# Reshaping a nanobody's interface with a histidine kinase

The starting design is a nanobody whose three binding loops, CDR1, CDR2 and CDR3, lie against strands and adjoining loops of a histidine kinase from Actinomycetaceae.

Target, possibly a single domain: MAWWTDPDNAATPPVTMDRVAAWLERIGWEYERRRGGDYDEIHTGAGRTQLLIEIPNPRLLSVRGRETYGTGHGPGAQERVAAAATQVNESCWVPSLFALPSQGDATTVATRALVNIEAGANDEQLHDYLGLMTTTTVERFKALRELLGIDDEEEAG

Starting nanobody: QVQLVESGGGLVQAGGSLRLSCAASGSIFDGYRMGWYRQAPGKQRDFLAVIGIYGDTKYADSVKGRFTISRDNAKNTAYLQMNSLKVEDTAVYYCAAIRMGPKKKTYWGQGTQVTVSS

Predicted starting complex, target first:
């Protein structure tokens, strides 16, 4: 049998949130899953970076990153965070950072990475998609923190 | 920084009730699992209850049915309602915030004393 006719070699089953959860379990990441609503969500993280993983429709796998900083109320604090995010974006491929409007004394910066999953993925492909999306997201925030002079780990107060 | 401040502790007679609060400061409350633990003198810190980011709860057998954990993300606060208190519930009660991801990290409050008299 030729390798291209072997169904095990060609199978790309649908990408589902159950398979995402199984991937997180296999790599030993703590996570929580919200069931119900329009679609499931998975919340996980790496260090300071919060990660939200979603399949909002059958075509898209989404990883959103966020970090929130207490930047103080000094003049231009929000603008400085947004400028640093723009500077990181200039030297990177994807995903891009974007600053959200300030909420009180805190500023949130977010990312979104998307992969088309309409054709499905085998487990190796899914591992590669999720690994790349999470790693690049975390790396963007690490670069942002370096520009802002923020430590990679929070300490107990 | 993550800062957790417990309140609501004190002296209560056996059979009474207390409600503990844990106010979180900083940027992280809605992304963390929240928990309550306690430590009696000369003992290890014991798990009591945990509430997930999406509201799912788990309890230690010793407090199931008597204690209720809840959270209010708008107020950045977790709560422990303690009913039918017993003398053996006397301890320092600690709030915990538990980080998701590959390296579990627990941030602790300073604790609040609960004393149950007979």
């Amino acid at each position: 049998m030729a390798w291209w006719t072997d169904p095990d070699n060609a199978a790309t089953p649908p990408v589902t949130m159950d398979r995402v959860a199984a991937w997180l379990e296999r790599i030993g990441w703590e996570y929580e899953r919200r069931r119900g609503g329009d679609y499931d969500e998975i919340h996980t993280g790496a260090g300071r970076t919060q990660l939200l993983i979603e399949i909002p429709n059958p075509r898209l796998l989404s990883v959103r990153g966020r970090e929130t900083y207490g930047t103080g109320h000094g003049p231009g604090a929000q603008e400085r965070v947004a400028a640093a995010a723009t500077q990181v974006n200039e030297s990177c491929w994807v995903p891009s950072l974007f600053a959200l409007p300030s909420q009180g004394d805190a500023t949130t910066v977010a990312t979104r990475a998307l992969v088309n999953i309409e054709a499905g993925a085998n487990d190796e492909q899914l591992h590669d998609y999720l690994g790349l999306m999470t790693t690049t997201t975390v790396e963007r925030f690490k670069a942002l923190r370096e520009l802002l002079g923020i430590d990679d780990e929070e300490e107990a107060g | 920084q993550v800062q957790l401040v417990e309140s609501g502790g004190g002296l209560v007679q056996a059979g009474g009730s207390l409600r503990l609060s844990c106010a979180a400061s900083g940027s992280i409350f809605d992304g963390y699992r929240m928990g309550w633990y306690r430590q009696a003198p000369g003992k290890q810190r014991d798990f009591l209850a945990v509430i997930g980011i999406y509201g799912d709860t788990k309890y230690a057998d010793s407090v199931k049915g008597r204690f209720t954990i809840s959270r209010d993300n708008a107020k950045n606060t977790a709560y422990l309602q303690m009913n039918s208190l017993k003398v053996e519930d006397t301890a320092v009660y600690y709030c915990a915030a538990i980080r998701m991801g590959p390296k579990k990290k627990t941030y602790w409050g300073q604790g609040t004393q609960v004393t149950v008299s007979s």

Numbering is sequential along each chain and follows no antibody scheme. In CDR1, Asp30 forms a salt bridge with target Arg66, and Arg33 pairs with target Glu30 and Glu32. CDR2's Ile53 and Tyr54 rest against target Glu32 and His43. In CDR3, Met100, Gly101 and Pro102 lie around target Trp29, Glu30 and Thr44. Binder Tyr32, Arg99 and Tyr107 reach the target's acidic tail.

The effect of each swap, like every structure here, is inferred from computer prediction rather than measured. Each design alters the incumbent, the best binder so far.

## CDR1 beside target Gln50

The first design is Ile28→Asn, replacing an isoleucine with no steady target contact. The swap greatly increases predicted affinity, and this design becomes the incumbent. Asn28 lies against target Gln50 and hydrogen-bonds to it, while binder Tyr32 gains a hydrogen bond to target Glu153. A small amide probably suits this polar spot better than a hydrocarbon.

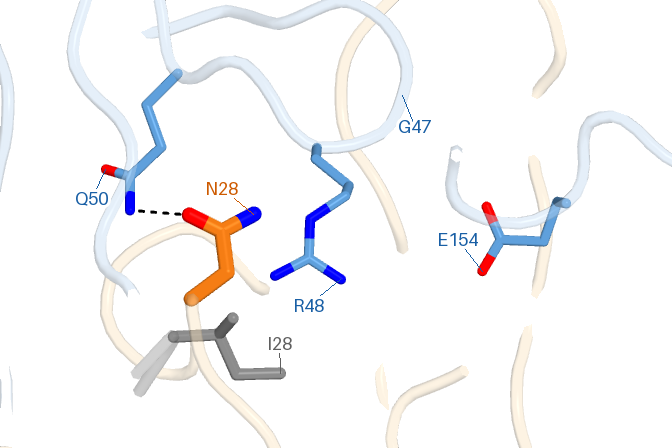
Ile28→Asn near target Gly47, Arg48, Gln50 and Glu154, with the old side chain gray, the new one orange and target residues blue. Each close-up shows one of several predicted models, with close polar atoms joined by dashes; only those that persist from model to model count as bonds in the text.

## CDR3 and CDR2 along the target's strands

Met100→Phe replaces a flexible side chain nestled against target Glu30, Tyr31 and Thr44. The predicted consequence is much weaker binding. The ring keeps those neighbours and adds target Glu32 and His43, but binder Arg33 loses its packing against both glutamates. A rigid ring may crowd a space that methionine can bend to fit.

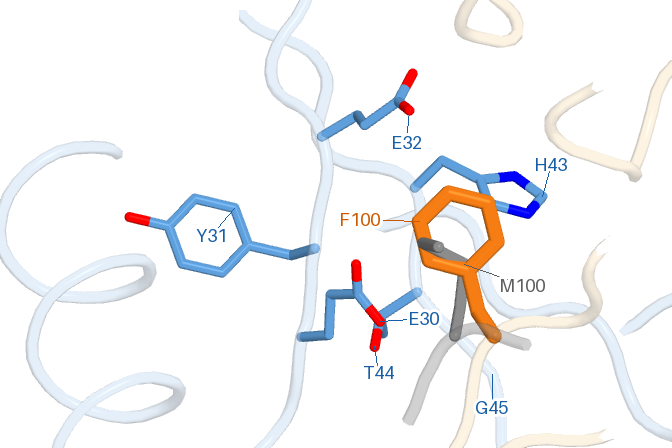
Met100→Phe with target Glu30, Tyr31, Glu32, His43, Thr44 and Gly45.

Tyr54→Phe/Met100→Phe pairs that swap with removal of Tyr54's hydroxyl. The tyrosine covers target Glu32, Arg33, Arg34 and His43 and hydrogen-bonds to Glu41. Under this design, interaction is predicted to be strongly disfavoured. No reliable binding arrangement emerges, and since Phe100 is costly alone, the part played by Phe54 is unclear.

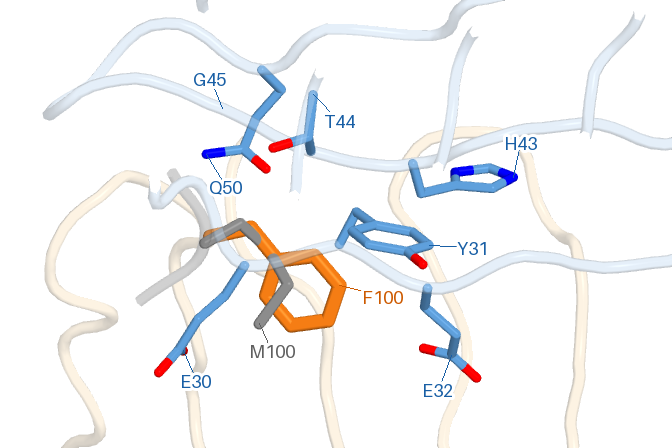
The Met100→Phe swap of the pair, with target Glu30, Tyr31, Glu32, His43, Thr44, Gly45 and Gln50.

Pro102→Val changes the CDR3 residue that sits against target Trp29 and Ala46. It yields a far looser binder in the prediction. Valine keeps both contacts and adds a backbone hydrogen bond to target Gly45, but binder Arg33 again loses its packing on the glutamates. Proline's ring may hold the loop in a shape that its neighbours need.

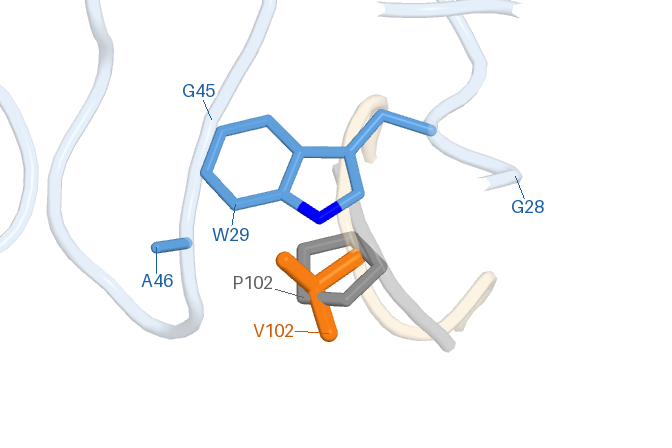
Pro102→Val with target Gly28, Trp29, Gly45 and Ala46.

Tyr54→Phe/Met100→Arg removes the hydroxyl near target Glu41 and puts a positive charge where methionine meets target Glu30, Tyr31 and Thr44. Predicted affinity registers a steep drop. The binder cannot be placed with confidence. Arginine may be awkward to bury even beside a glutamate, but the two swaps cannot be separated here.

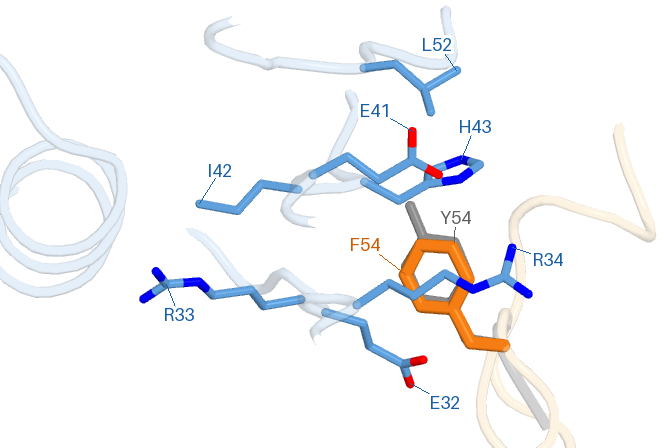
Tyr54→Phe, with the variant laid onto the earlier design's pose, beside target Glu32, Arg33, Arg34, Glu41, Ile42, His43 and Leu52.

Ile53→Arg replaces a residue that leans on target Glu32 and His43 and hydrogen-bonds to Glu32 through the backbone. The swap sharply decreases predicted affinity. With no dependable pose, there are no new contacts to interpret. A long, charged side chain plausibly fits badly where a compact hydrophobic one sat.

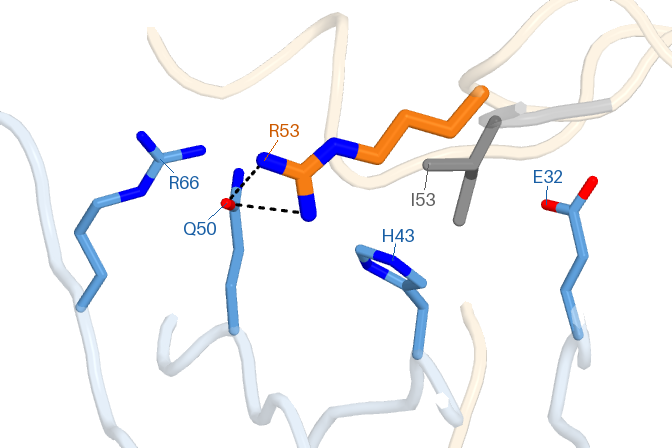
Ile53→Arg with target Glu32, His43, Gln50 and Arg66.

Pro102→Tyr puts a large ring in place of the proline beside target Trp29 and Ala46. Much weaker binding is the computed result. Tyrosine touches Trp29 and forms the backbone bond to target Gly45, but misses Ala46. Binder Arg33 loses its salt bridge with target Glu30, and Met100 leaves target Thr44, suggesting a disturbance that spreads through the loop and beyond.

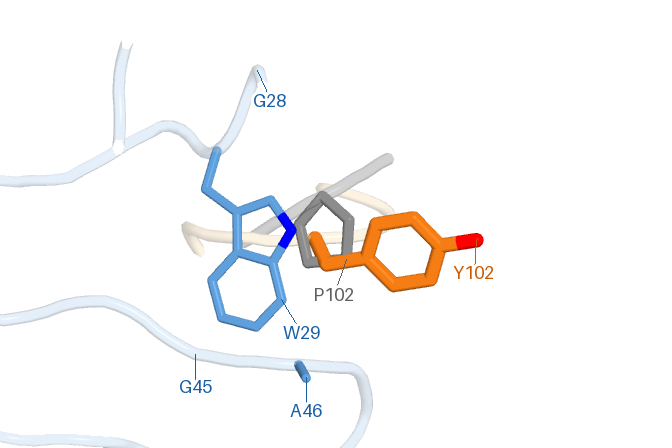
Pro102→Tyr with target Gly28, Trp29, Gly45 and Ala46.

## The rim of the interface

Asp56→Asn removes a charge from a CDR2 residue with no lasting target contact. Interaction is predicted to be essentially unaffected, and the incumbent stays. Asn56 finds no partner either, as expected for a position clear of the target.

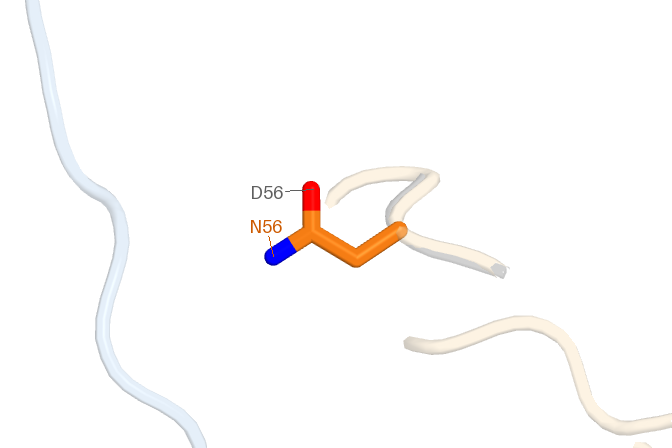
Asp56→Asn, with no target residue close enough to be drawn.

Ser27→Tyr/Asp56→Asn repeats that swap and enlarges a CDR1 serine that only grazes target Arg48 and Thr68. The pair yields a tighter predicted binder, and both swaps enter the new incumbent. Tyr27 spreads over target Thr68, Tyr69, Gly70 and Ala106 and hydrogen-bonds to Asp105, although binder Asn28 loses its packing against target Gln50. Since Asn56 alone changes little, the gain probably comes from tyrosine reaching surface that serine cannot.

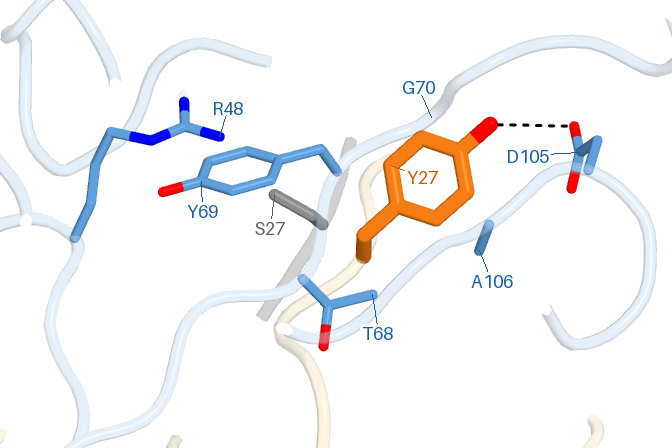
Ser27→Tyr with target Arg48, Thr68, Tyr69, Gly70, Asp105 and Ala106.

Arg99→Glu reverses the charge of a CDR3 residue that, in the incumbent, forms a salt bridge with Glu155 in the target's tail. Predicted affinity goes up, and Glu99 is carried forward. It merely brushes target Glu30 and Gly47, but binder Lys104 gains a salt bridge with Glu30. One reading is that a charge pair at the main site is worth more than one with a possibly mobile tail.

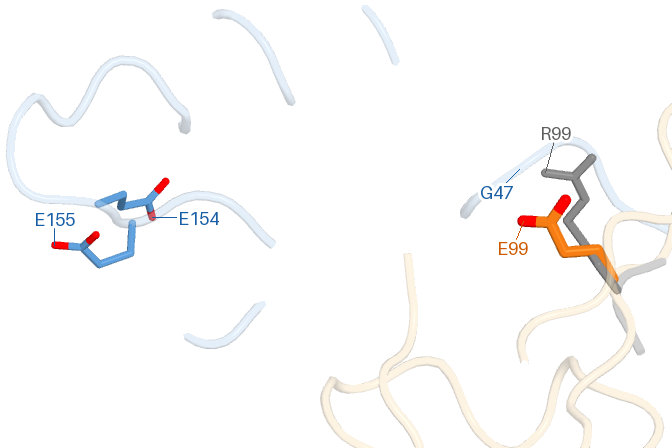
Arg99→Glu with target Gly47, Glu154 and Glu155.

## Around target Trp29, Glu30 and Glu32

Tyr54→Phe/Pro102→Leu alters both the ring over target Glu32, Arg33, Arg34 and His43 and the proline against target Trp29 and Ala46. Together the swaps greatly decrease predicted affinity. Phe54 keeps the tyrosine's packing and adds a backbone hydrogen bond to Glu32, whereas Leu102 retains only Trp29. That casts suspicion on leucine, though this design cannot settle it.

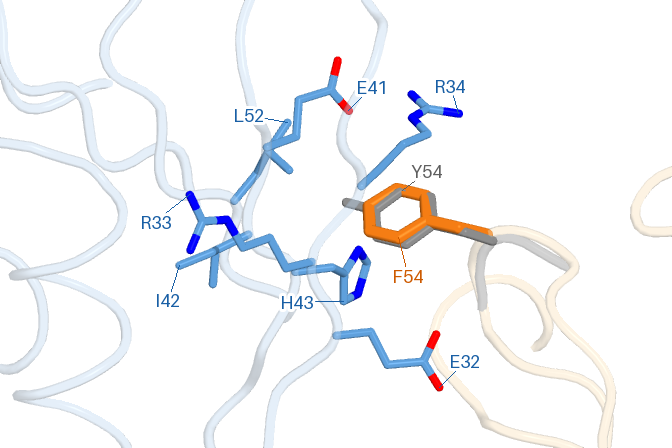
The Tyr54→Phe swap of the pair, with target Glu32, Arg33, Arg34, Glu41, Ile42, His43 and Leu52.

Ile53→Leu exchanges the residue against target Glu32 and His43 for its isomer. The predicted consequence is preserved binding, so the incumbent keeps isoleucine. Leucine reproduces both the packing and the backbone hydrogen bond. Set beside the arginine result, this suggests that size and hydrophobicity matter here more than branching.

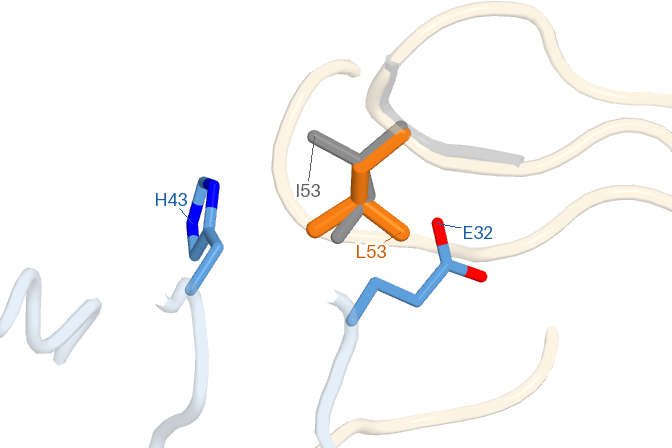
Ile53→Leu with target Glu32 and His43.

Arg33→Tyr replaces the binder arginine that bridges to target Glu30 and Glu32. With this design, the modelled interaction is strongly disfavoured. Tyrosine still touches both glutamates and hydrogen-bonds to Glu30 and the backbone of target Tyr31, but the salt bridges are gone. Neutral hydrogen bonds appear to be a poor substitute for a positive charge between two acids.

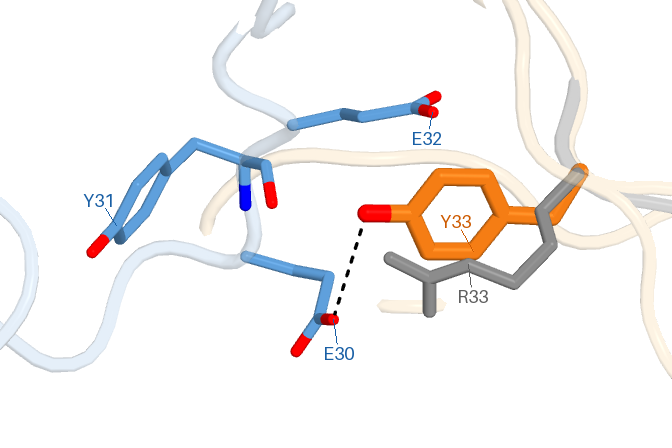
Binder Arg33→Tyr with target Glu30, Tyr31 and Glu32.

Tyr54→Asn shrinks the side chain covering target Glu32, Arg33, Arg34 and His43. It yields a looser predicted binder. Asparagine makes backbone hydrogen bonds involving target Glu32 and Arg33, yet its packing is confined to Arg34. The lost coverage probably outweighs the added polar contacts.

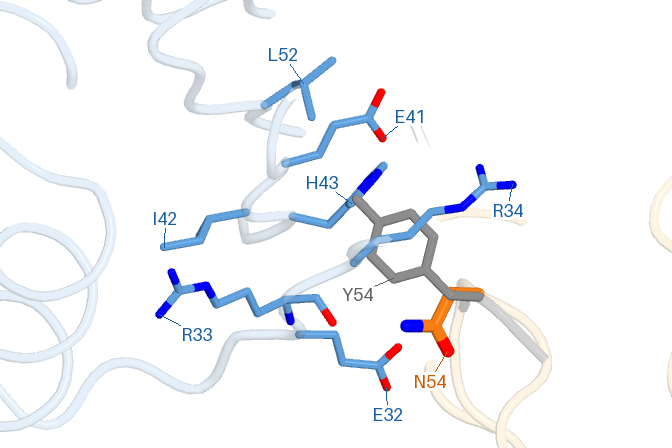
Tyr54→Asn with target Glu32, Arg33, Arg34, Glu41, Ile42, His43 and Leu52.

Pro102→Leu now appears alone, replacing the proline that meets target Trp29 and Ala46. Computed affinity falls steeply. Leucine again reaches only Trp29, and binder Arg33 loses its packing against target Glu30. This swap is enough to explain the earlier pair's result. Valine, tyrosine and leucine all give up proline's backbone constraint, a plausible common cause.

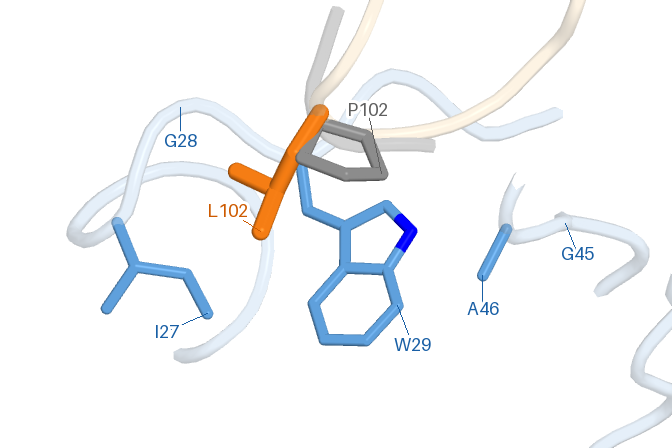
Pro102→Leu with target Ile27, Gly28, Trp29, Gly45 and Ala46.

## CDR1 beside target Asp105

Tyr27→Phe removes the hydroxyl from a residue that lies across target Thr68, Tyr69, Gly70, Asp105 and Ala106 and hydrogen-bonds to Asp105. The swap greatly decreases predicted affinity. The binder shifts, leaving Phe27 in only glancing contact with Thr68, while Asn28 renews its contacts with target Gln50. The bond to Asp105 seems to be what holds the ring on this patch.

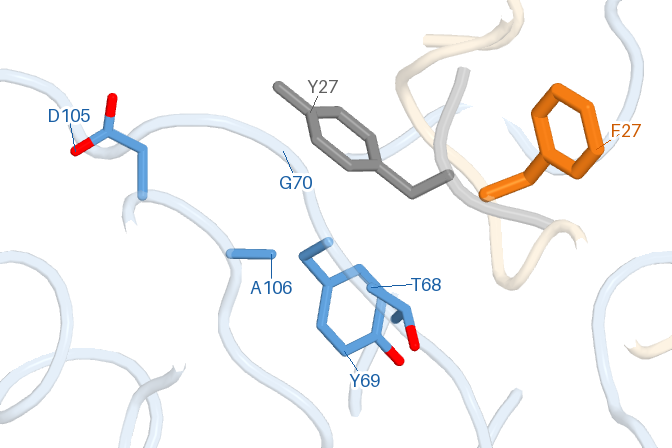
Tyr27→Phe with target Thr68, Tyr69, Gly70, Asp105 and Ala106.

## The whole interface

The best design overall carries Ser27→Tyr/Ile28→Asn/Asp56→Asn/Arg99→Glu. It has a confidently modelled interface and is predicted to bind far better than the start.

Final nanobody: QVQLVESGGGLVQAGGSLRLSCAASGYNFDGYRMGWYRQAPGKQRDFLAVIGIYGNTKYADSVKGRFTISRDNAKNTAYLQMNSLKVEDTAVYYCAAIEMGPKKKTYWGQGTQVTVSS

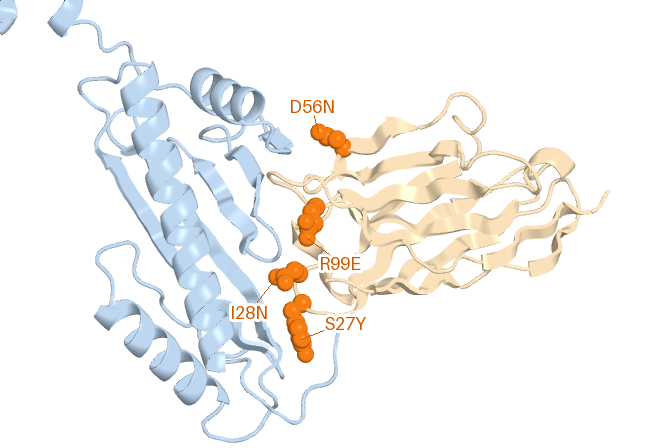
The final complex, with the target pale blue, the binder pale orange and the side chains that differ from the start shown as orange spheres.

The predictions favour a core built around target Glu30 and Glu32. Binder Arg33 supplies positive charge to both, joined by Lys104 at Glu30. Binder position 53 suits isoleucine or leucine, and position 54 a broad ring such as tyrosine, with phenylalanine never tested alone. In CDR3, they favour flexible Met100 and rigid Pro102, flanking the backbone bond from Gly101 to target Glu30.

At the rim, they favour Tyr27, with its hydroxyl directed at target Asp105, and Asp30 remains paired with target Arg66. Asparagine beats isoleucine at binder position 28, although its contact with target Gln50 does not persist in the final model. Glutamate beats arginine at 99, apparently indirectly, and position 56 accepts aspartate or asparagine.

The predictions argue against trading binder Arg33 for a neutral ring, charging position 53, shrinking Tyr54, putting a ring at 100, replacing Pro102 or removing Tyr27's hydroxyl. New contacts at a swapped position seem to count for little when they unsettle this core.